# Reading a nanobody interface on a phage tail chaperone-like protein

## The surface being covered

The binder covers two neighboring features of its target: one face of a helix, where small and greasy side chains sit beside an acidic one, and a later loop that carries more acidic residues along with exposed backbone. The target is a Phage tail assembly chaperone-like domain-containing protein from Pseudomonas, and the sequence shown may be only one domain of it. The binder is a nanobody, a single antibody domain that makes contact mainly through three loops, CDR1, CDR2 and CDR3.

Everything here is computed: nobody has made or tested any of these binders, and both the structures and the effects on binding are predictions.

Target sequence: MKKYIVFDESGALEARLLEGIHTIPVGAVPVTDELWNRTIQELDGVWKIDDNGLVIKDIPLVVIDQAALERAWRDRRIEDIKWLRERHRDEQDLQMTTTLTSSKFLELLAYMQALRDWPQSTEFPDQTERPVAPAWLTDDS

Starting nanobody sequence: DVQLQASGGGSVQAGGSLRLSCVASQNIPSFGIFGWYRQVPGSQRERVALIRDGEITYAGSVEGRFTISRDNAKNSIYLQMNNLKPEDSAVYYCRAATVFTYWGQGTQVTVSS

The two are predicted to dock like this:
């Protein structure tokens, strides 16, 4: 059973047709069974025909949401470090000598606030402009 | 607090050169974001060049013409601007960002045709 694809005026996949079941219009493109199955199974892009008649998969940048990836990085970064704030507050409540100095704790709080505000900045989502962590936080101890 | 003092702006004809300097009032750590930004009235401030973790990034409009550098001994950040064009005219601001962000007051660059 021969398989065909119809492309619209913009060159995007409009319909998949089977000879013997559907009426095959003039301009329908014959495709292999492999390509036919790929157009059904692979949903990460838009199937198109180019100016040379080649069937291609166009994966638009809109499928890759850089802002969402950058928010996820920010959320994970906060989650990874918030225990340091919690420990410091517990140490204070217990009237213990704190593990972080007051100046390091201030830096931690400022960094966490910068992370919370990161999605609202004009530089977002440019990774080269991410909030700068305190040096002592990025070192392995 | 760290204070940043930007200087070296001025008026120059197209094709000319200027060197901007930004001097910090205290030692700036080797980590963080250090860069130059510019703003034309009525527009948003735009990044011109920055150094982050030893990596340098330039705006496409200035690449090949501008060079950012840092001299830790002098607590200074420089911007060498060559082959200046009228569209480079702006107020140039230096920035140092560690956990806290500091901005210089700006220095005017005017390029006439």
């Amino acid at each position: 059973m021969k398989k065909y694809i119809v492309f619209d005026e913009s060159g995007a996949l409009e319909a998949r047709l089977l000879e013997g079941i559907h009426t095959i219009p003039v301009g329908a493109v014959p495709v292999t069974d492999e390509l036919w199955n790929r157009t059904i199974q692979e949903l990460d892009g838009v199937w198109k025909i180019d100016d040379n008649g080649l069937v291609i998969k166009d994966i638009p940048l809109v499928v890759i949401d850089q802002a969402a990836l950058e928010r996820a990085w920010r959320d994970r970064r906060i989650e990874d470090i918030k225990w340091l704030r919690e420990r410091h507050r517990d140490e204070q409540d217990l009237q213990m000598t704190t593990t972080l100095t007051s100046s390091k704790f201030l830096e931690l709080l400022a960094y966490m606030q910068a992370l919370r505000d990161w999605p609202q900045s004009t530089e977002f989502p440019d990774q080269t402009e991410r909030p700068v962590a305190p040096a002592w936080l990025t070192d392995d101890s | 607090d760290v204070q940043l003092q930007a200087s070296g702006g001025g008026s120059v004809q197209a094709g000319g050169s200027l060197r901007l300097s930004c001097v910090a009032s205290q030692n700036i750590p080797s980590f963080g974001i250090f860069g130059w930004y510019r703003q034309v009235p009525g527009s948003q401030r735009e990044r011109v060049a920055l150094i982050r973790d030893g990596e340098i990034t330039y705006a496409g409009s200035v690449e090949g013409r501008f060079t950012i550098s840092r001299d830790n001994a002098k607590n200074s950040i420089y911007l060498q601007m060559n082959n200046l064009k009228p569209e480079d005219s702006a107020v140039y601001y230096c920035r140092a960002a560690t956990v806290f962000t500091y901005w210089g007051q700006g220095t005017q660059v005017t390029v006439s045709s």

Residues are numbered sequentially along each chain as shown, so the numbers may differ from standard antibody schemes.

In the starting model, CDR3 of the binder covers the helix. Its F100 lies against target residues L106, E107 and A110, while its V99 touches E107, A110, Y111 and P134. The target's loop is met by the rest of the binder. R95 (CDR3) and R47 (framework) form salt bridges with E129, and R47 also pairs with D126. Y37 (framework) hydrogen-bonds to E129. R52 (CDR2) hydrogen-bonds to the backbone of T128 and R130. In CDR1, F31 and I33 rest against V132, and L50 (CDR2) leans on E129.

Each variant below is compared with the current lead, which at first is the starting design. Try to guess each answer before reading it.

## I33L/T98I/F100S

What happens when one CDR1 residue and two CDR3 residues of the binder change together?

Result: this variant is expected to be a much weaker binder, and the lead is unchanged. I33 touched the target's E129 and V132, T98 only grazed V132, and F100 covered L106, E107 and A110. The model finds no placement of the variant it can trust, so the new contacts cannot be read. Swapping a large aromatic ring for small, polar serine plausibly hurts on the greasy helix, but the three substitutions cannot be separated.

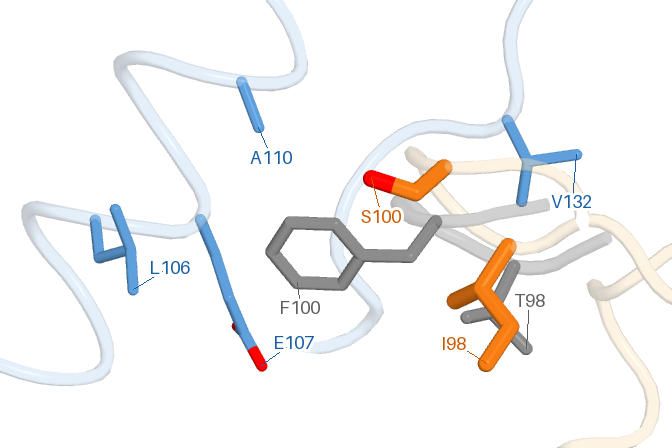
Close-up of F100S and T98I laid onto the earlier design's pose, with the old side chains gray, the new ones orange and target residues L106, E107, A110 and V132 blue. Here and below, any dashes link polar atoms that lie close in one sampled model; the discussion ignores those that don't recur across predictions.

## T57S

T57 sits in CDR2, near the target's T128. What does a slightly smaller hydroxyl side chain do there?

Result: predicted affinity stays about level, so T57 is kept. The threonine made only a glancing contact with T128, and the serine makes no lasting one. Y37 of the binder gains contact with E129. With so little at stake at position 57 to begin with, a near-neutral result is unsurprising.

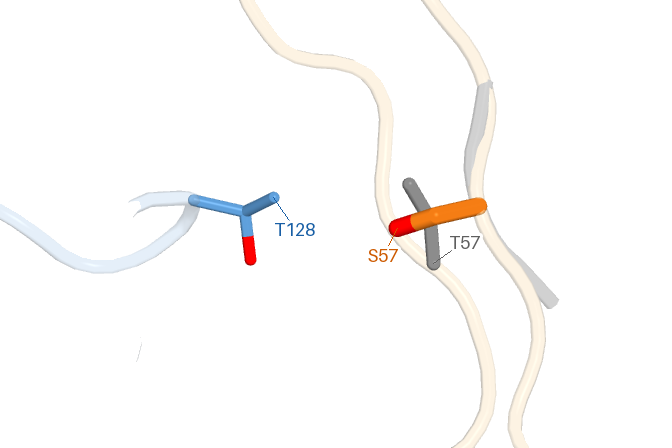
Close-up of T57S with target residue T128.

## T57H

What if the same CDR2 position takes a larger, aromatic side chain?

Result: the variant comes out ahead in the prediction, and H57 is carried forward. Histidine now rests against T128, which threonine merely grazed. Y37 also gains contact with E129, while R47 gives up its salt bridge to that residue. The likely reason is size: the ring offers more surface to T128 than threonine or serine can.

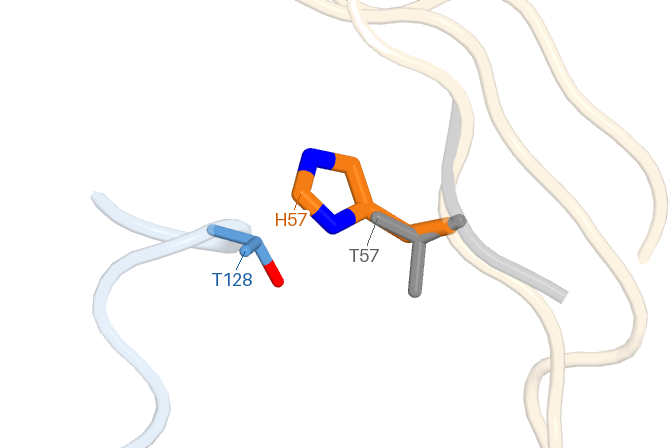
Close-up of T57H with target residue T128.

## R52D

R52, in CDR2, reaches the backbone of the target's loop. What if its charge is reversed?

Result: the substitution is predicted to destabilize the complex severely, and R52 stays. The arginine side chain hydrogen-bonds to the backbone of T128 and R130 and also lies against R130. With aspartate, no reliable pose emerges. Aspartate is shorter and negative, so it probably cannot replace those contacts, and it adds negative charge near an already acidic loop.

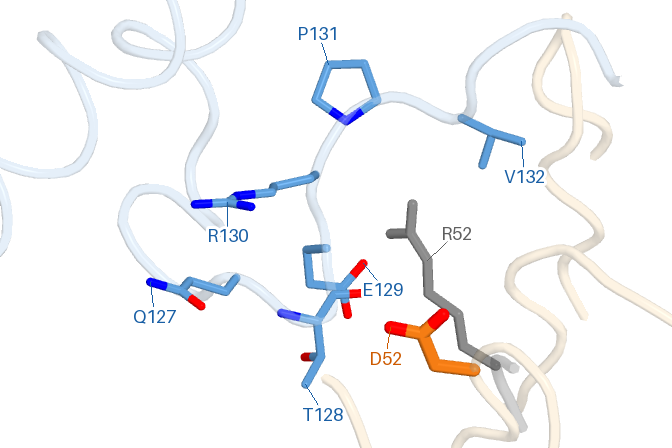
Close-up of R52D laid onto the earlier design's pose, with target residues Q127, T128, E129, R130, P131 and V132.

## F31V

F31 is a CDR1 residue at the edge of the interface. Does trimming its ring to a small greasy side chain matter?

Result: the model sees no real difference, and F31 remains in the lead. Phenylalanine touched V132 and A135 of the target, whereas valine holds no steady contact. The inference is that those edge contacts contribute little to the predicted binding.

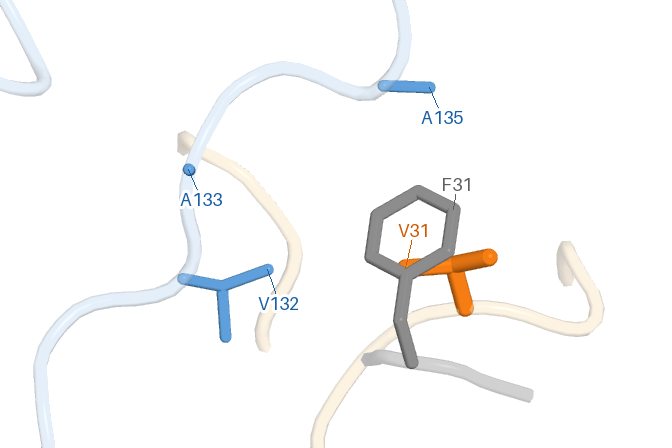
Close-up of F31V with target residues V132, A133 and A135.

## G32L/I33D/L50H

What follows from changing two adjacent CDR1 residues and one CDR2 residue at once?

Result: this variant is far less likely to bind, by the model, and none of it is kept. G32 barely met V132, I33 rested on V132, and L50 had a marginal contact with E129. The variant has no dependable pose. Placing a negative aspartate near the target's E129 may well be harmful, though the trio cannot be untangled.

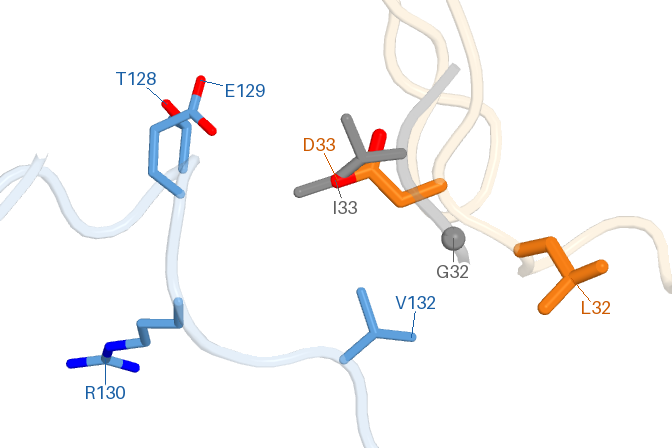
Close-up of I33D and G32L with target residues T128, E129, R130 and V132.

## R52M

Can a long but uncharged side chain stand in for R52?

Result: predicted affinity falls sharply, and the arginine stays once more. The lead's R52 hydrogen-bonds to the backbone of T128 and R130 and touches R130, but the methionine variant gives no pose worth trusting. Methionine keeps much of the length without the charge or the hydrogen-bonding groups, which suggests that reach alone is not enough here.

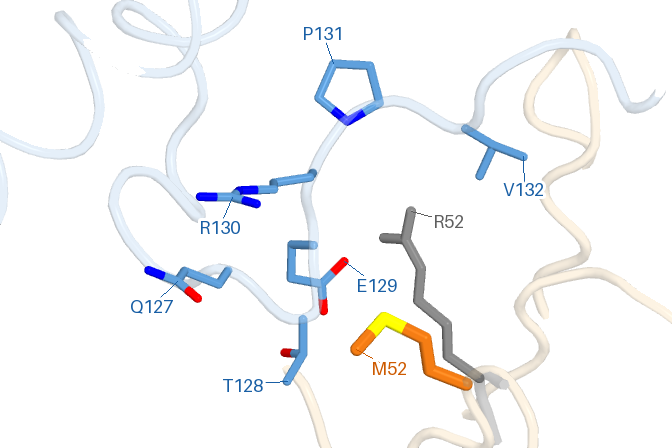
Close-up of R52M laid onto the earlier design's pose, with target residues Q127, T128, E129, R130, P131 and V132.

## F31L/R52N/R95T

What if a CDR1 edge residue changes along with two arginines, one in CDR2 and one in CDR3?

Result: the variant falls far behind in the prediction, and the lead stands. F31 touched V132 and A135, R52 held the backbone of T128 and R130, and R95 formed a salt bridge with E129. No confident arrangement replaces them. Both arginines lose their positive charge, a plausible cause, but the individual shares are unknown.

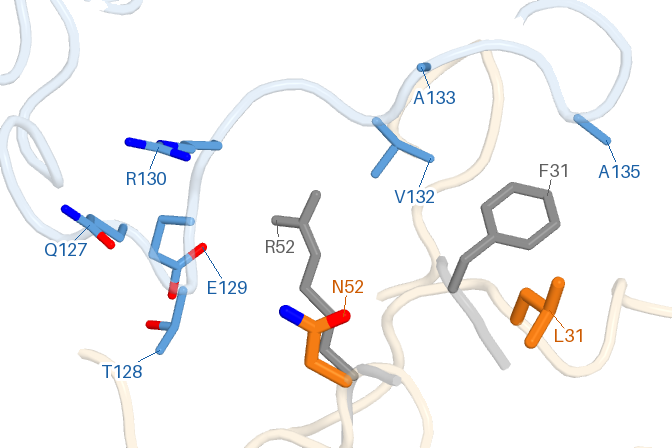
Close-up of R52N and F31L laid onto the earlier design's pose, with target residues Q127, T128, E129, R130, V132, A133 and A135.

## G32L

G32 is a CDR1 glycine beside the target's V132. Does a greasy side chain help when added alone?

Result: this is expected to be a weaker binder, so the glycine is retained. L32 does rest on V132, R47 regains a salt bridge with E129, and L50 reaches T128. In exchange, F31 loses V132 and A135. Since F31V lost those same contacts at no clear predicted cost, they do not account for the drop, and the contacts leave it unexplained.

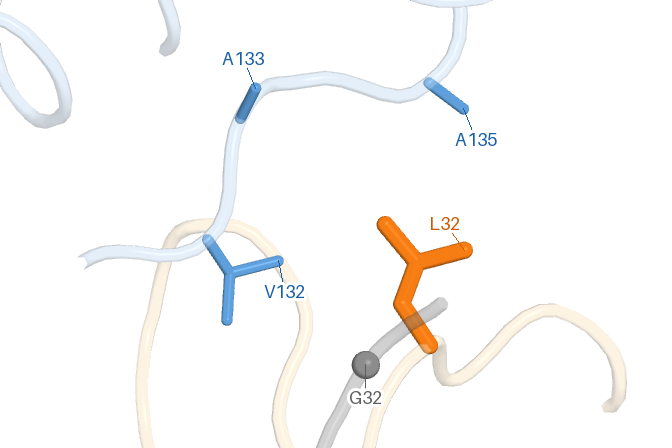
Close-up of G32L with target residues V132, A133 and A135.

## I33K

I33 is a greasy CDR1 residue close to both V132 and the acidic E129. What does a positive charge do there?

Result: the substitution is predicted to stabilize the complex, and K33 joins H57 in the lead. Isoleucine touched only V132. Lysine keeps that contact and adds a salt bridge to E129, plus a hydrogen bond to that residue's backbone. R47 regains its own salt bridge with E129 and L50 reaches T128, while Y37 loses some contact with E129. Opposite charges offer a natural explanation.

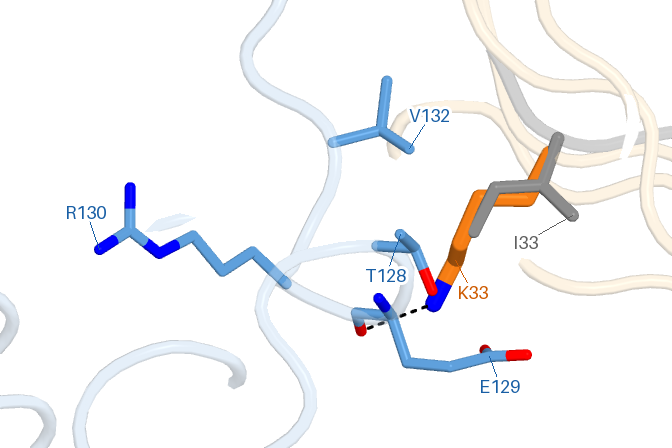
Close-up of I33K with target residues T128, E129, R130 and V132.

## V99L

V99, in CDR3, sits against the target's helix. Is there room for a slightly larger greasy side chain?

Result: the model expects a much weaker binder, and V99 stays. Valine touched E107, A110 and P134, but leucine keeps only E107. The neighboring F100 also loses A110, while R52 gains a hydrogen bond to the backbone of P131. Leucine is just as greasy, so its extra size is the likelier problem.

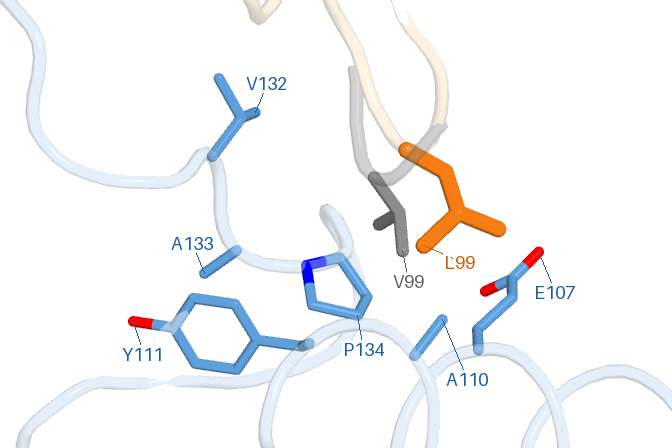
Close-up of V99L with target residues E107, A110, Y111, V132, A133 and P134.

## G32P/F34V/T98N

What happens when two CDR1 residues and one CDR3 residue change together?

Result: predicted affinity rises, and all three substitutions are carried forward. P32 rests on V132, which G32 barely met. Position 34 has no steady target contact before or after, and N98 only grazes V132, as T98 did. Y37 regains contact with E129, while R47 and R52 lose some packing. The new proline contact may help, but nothing isolates it from the other two changes.

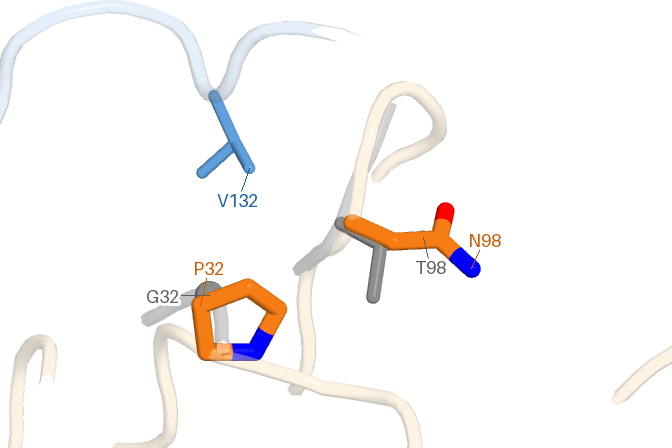
Close-up of G32P and T98N with target residue V132.

## L50A/A97D/F100L

What if CDR2 loses bulk while CDR3 gains a negative charge and loses a ring?

Result: the variant is predicted to bind far less well, and the lead holds. L50 rested on T128, but alanine makes no steady contact. D97 only grazes V132, as A97 did. F100 covered L106, E107 and A110, and leucine barely meets A110. K33 also loses its backbone hydrogen bond to E129. Losing the aromatic surface is a reasonable suspect, though not an isolated one.

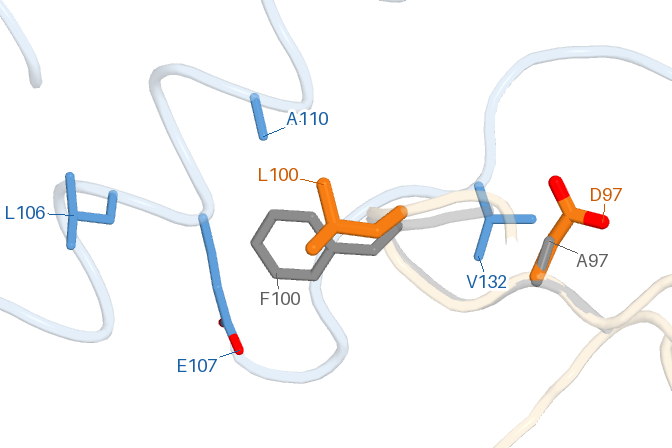
Close-up of F100L and A97D with target residues L106, E107, A110 and V132.

## R95V

R95, in CDR3, pairs with the target's E129. With K33 and R47 also near that residue, is R95 still needed?

Result: the variant comes out behind in the prediction, so R95 is kept. Valine has no charge, and the salt bridge disappears with no steady contact in its place. K33 loses its backbone hydrogen bond to E129, and Y37 loses contact there too. R52 gains a hydrogen bond to the backbone of P131. As the only change made, this links the drop to R95, probably through its charge.

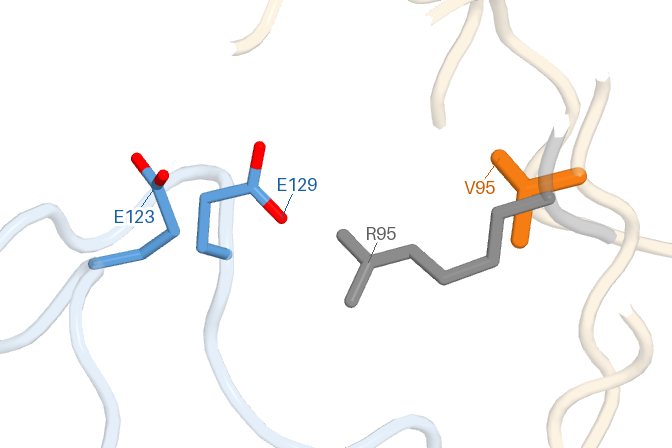
Close-up of R95V with target residues E123 and E129.

## K33M/L50I/F100I

What if three contact residues, one in each CDR, all become uncharged and greasy?

Result: the complex is predicted to be strongly destabilized, and nothing is adopted. M33 still touches V132 but loses every contact K33 made with E129. I50 only grazes T128, and I100 holds nothing on the helix. P32 and R52 pick up a few contacts that evidently do not compensate. The lost charge and the lost ring are both plausible causes.

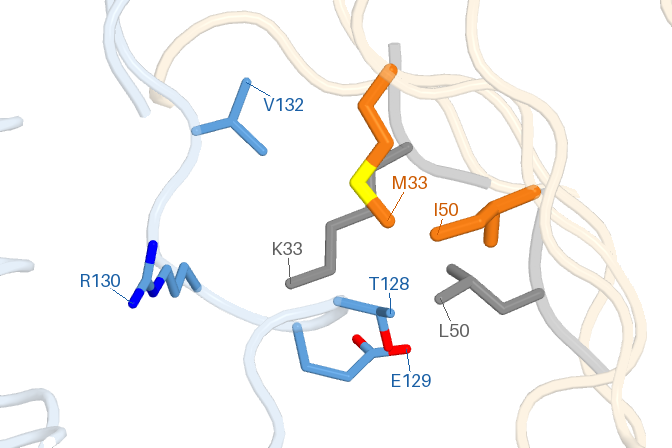
Close-up of K33M and L50I with target residues T128, E129, R130 and V132.

## L50V/R95S/F100L

What if L50 is trimmed while R95 and F100 are both replaced?

Result: this variant is much less likely to bind, by the model, and the lead remains. V50 swaps its contact with T128 for a slight one with E129. S95 cannot form the salt bridge to E129, and L100 has no steady hold on the helix. R95V alone was already predicted to be harmful, so the serine probably contributes, but the split is unknown.

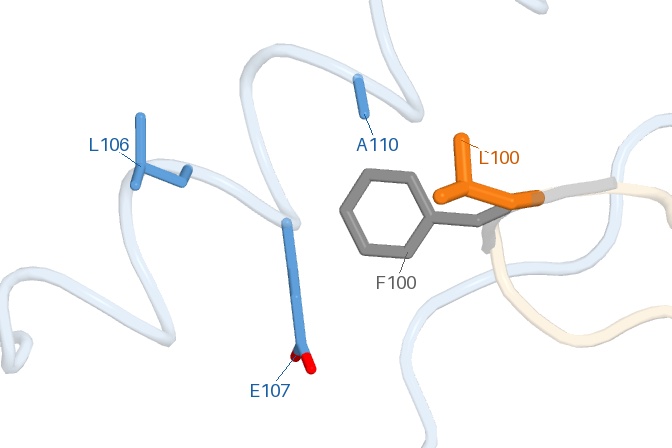
Close-up of F100L with target residues L106, E107 and A110.

## P32F/L50F/R52Y

Can aromatic rings in CDR1 and CDR2 serve this loop better?

Result: predicted affinity drops steeply, and all three original residues stay. P32 rested on V132, L50 on T128, and R52 hydrogen-bonded to the backbone of T128 and R130. The variant yields no trustworthy pose. Replacing R52 is the likeliest fault, given how R52D and R52M fared, but the added bulk may matter too.

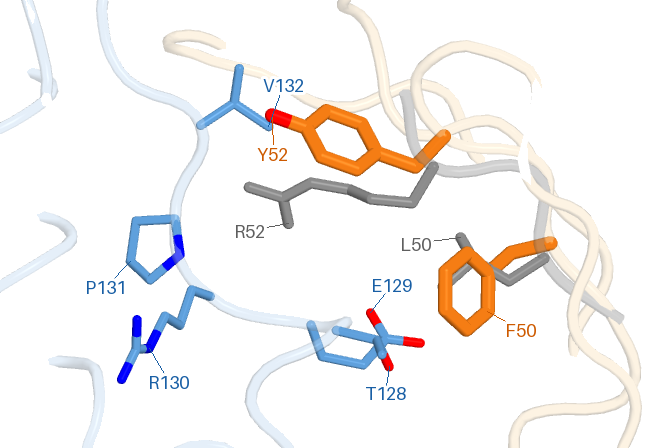
Close-up of R52Y and L50F laid onto the earlier design's pose, with target residues T128, E129, R130, P131 and V132.

## K33R

K33 holds E129 from CDR1. Does arginine, with the same charge, do as well?

Result: surprisingly, the model expects a far weaker binder, and K33 stays. R33 keeps the salt bridge and backbone hydrogen bond to E129, still touches V132, and adds a hydrogen bond to the backbone of R130. The only loss listed is Y37's packing against E129. These contacts do not explain so large a fall. Arginine's greater bulk is one possibility, no more.

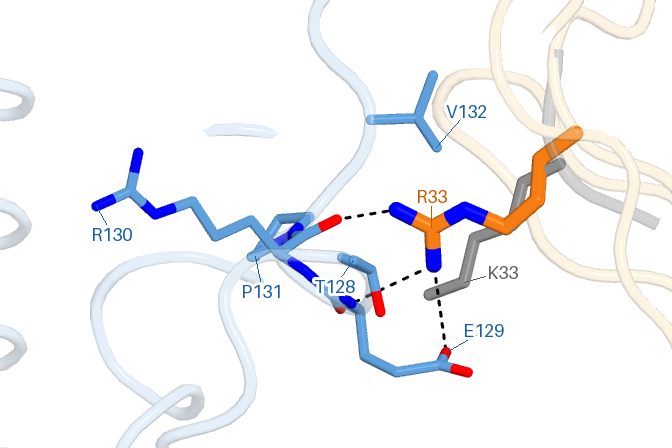
Close-up of K33R with target residues T128, E129, R130, P131 and V132.

## The design that stands at the end

The overall best is the lead set by G32P/F34V/T98N, which also carries T57H and I33K. It is predicted to bind far better than the starting design, and the model has moderate confidence in its interface.

Final nanobody sequence: DVQLQASGGGSVQAGGSLRLSCVASQNIPSFPKVGWYRQVPGSQRERVALIRDGEIHYAGSVEGRFTISRDNAKNSIYLQMNNLKPEDSAVYYCRAANVFTYWGQGTQVTVSS

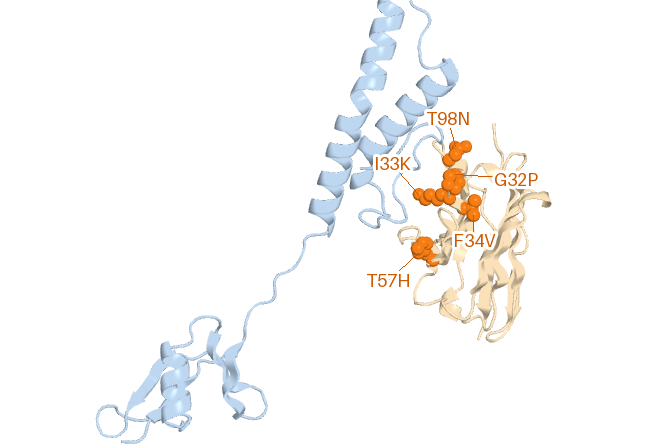
The whole final complex, with the target pale blue, the binder pale orange, and the side chains that differ from the start shown as orange spheres.

## What this target wants from a binder

The predictions favor positive charge around the target's E129. Binder residues K33, R47 and R95 all form salt bridges with it, and R47 also pairs with D126. R95 is supported by a variant of its own, since valine there is predicted to weaken binding. At position 33, lysine beats isoleucine, yet arginine fares far worse, so charge is not the whole requirement.

Position 52 calls for arginine, whose side chain hydrogen-bonds to the backbone of T128 and R130. Aspartate and methionine each fail badly alone, and asparagine and tyrosine appear only in failing combinations.

On the helix, V99 and F100 cover E107 and A110, with F100 also reaching L106. Leucine at 99 is a poor predicted substitute. At 100, serine, leucine and isoleucine all sit in variants that fall far behind, which favors an aromatic ring there, although F100 was never changed alone.

Around the edges, histidine at 57 helps by resting on T128, while position 31 tolerates valine. Proline at 32 belongs to a favorable trio, whereas leucine there does worse even though it touches the same V132. L50 was replaced only in company, so its own importance stays open.

The things to avoid, as far as the predictions go, are losing R52 or R95, enlarging V99, and assuming that a similar side chain or an extra contact must be an improvement.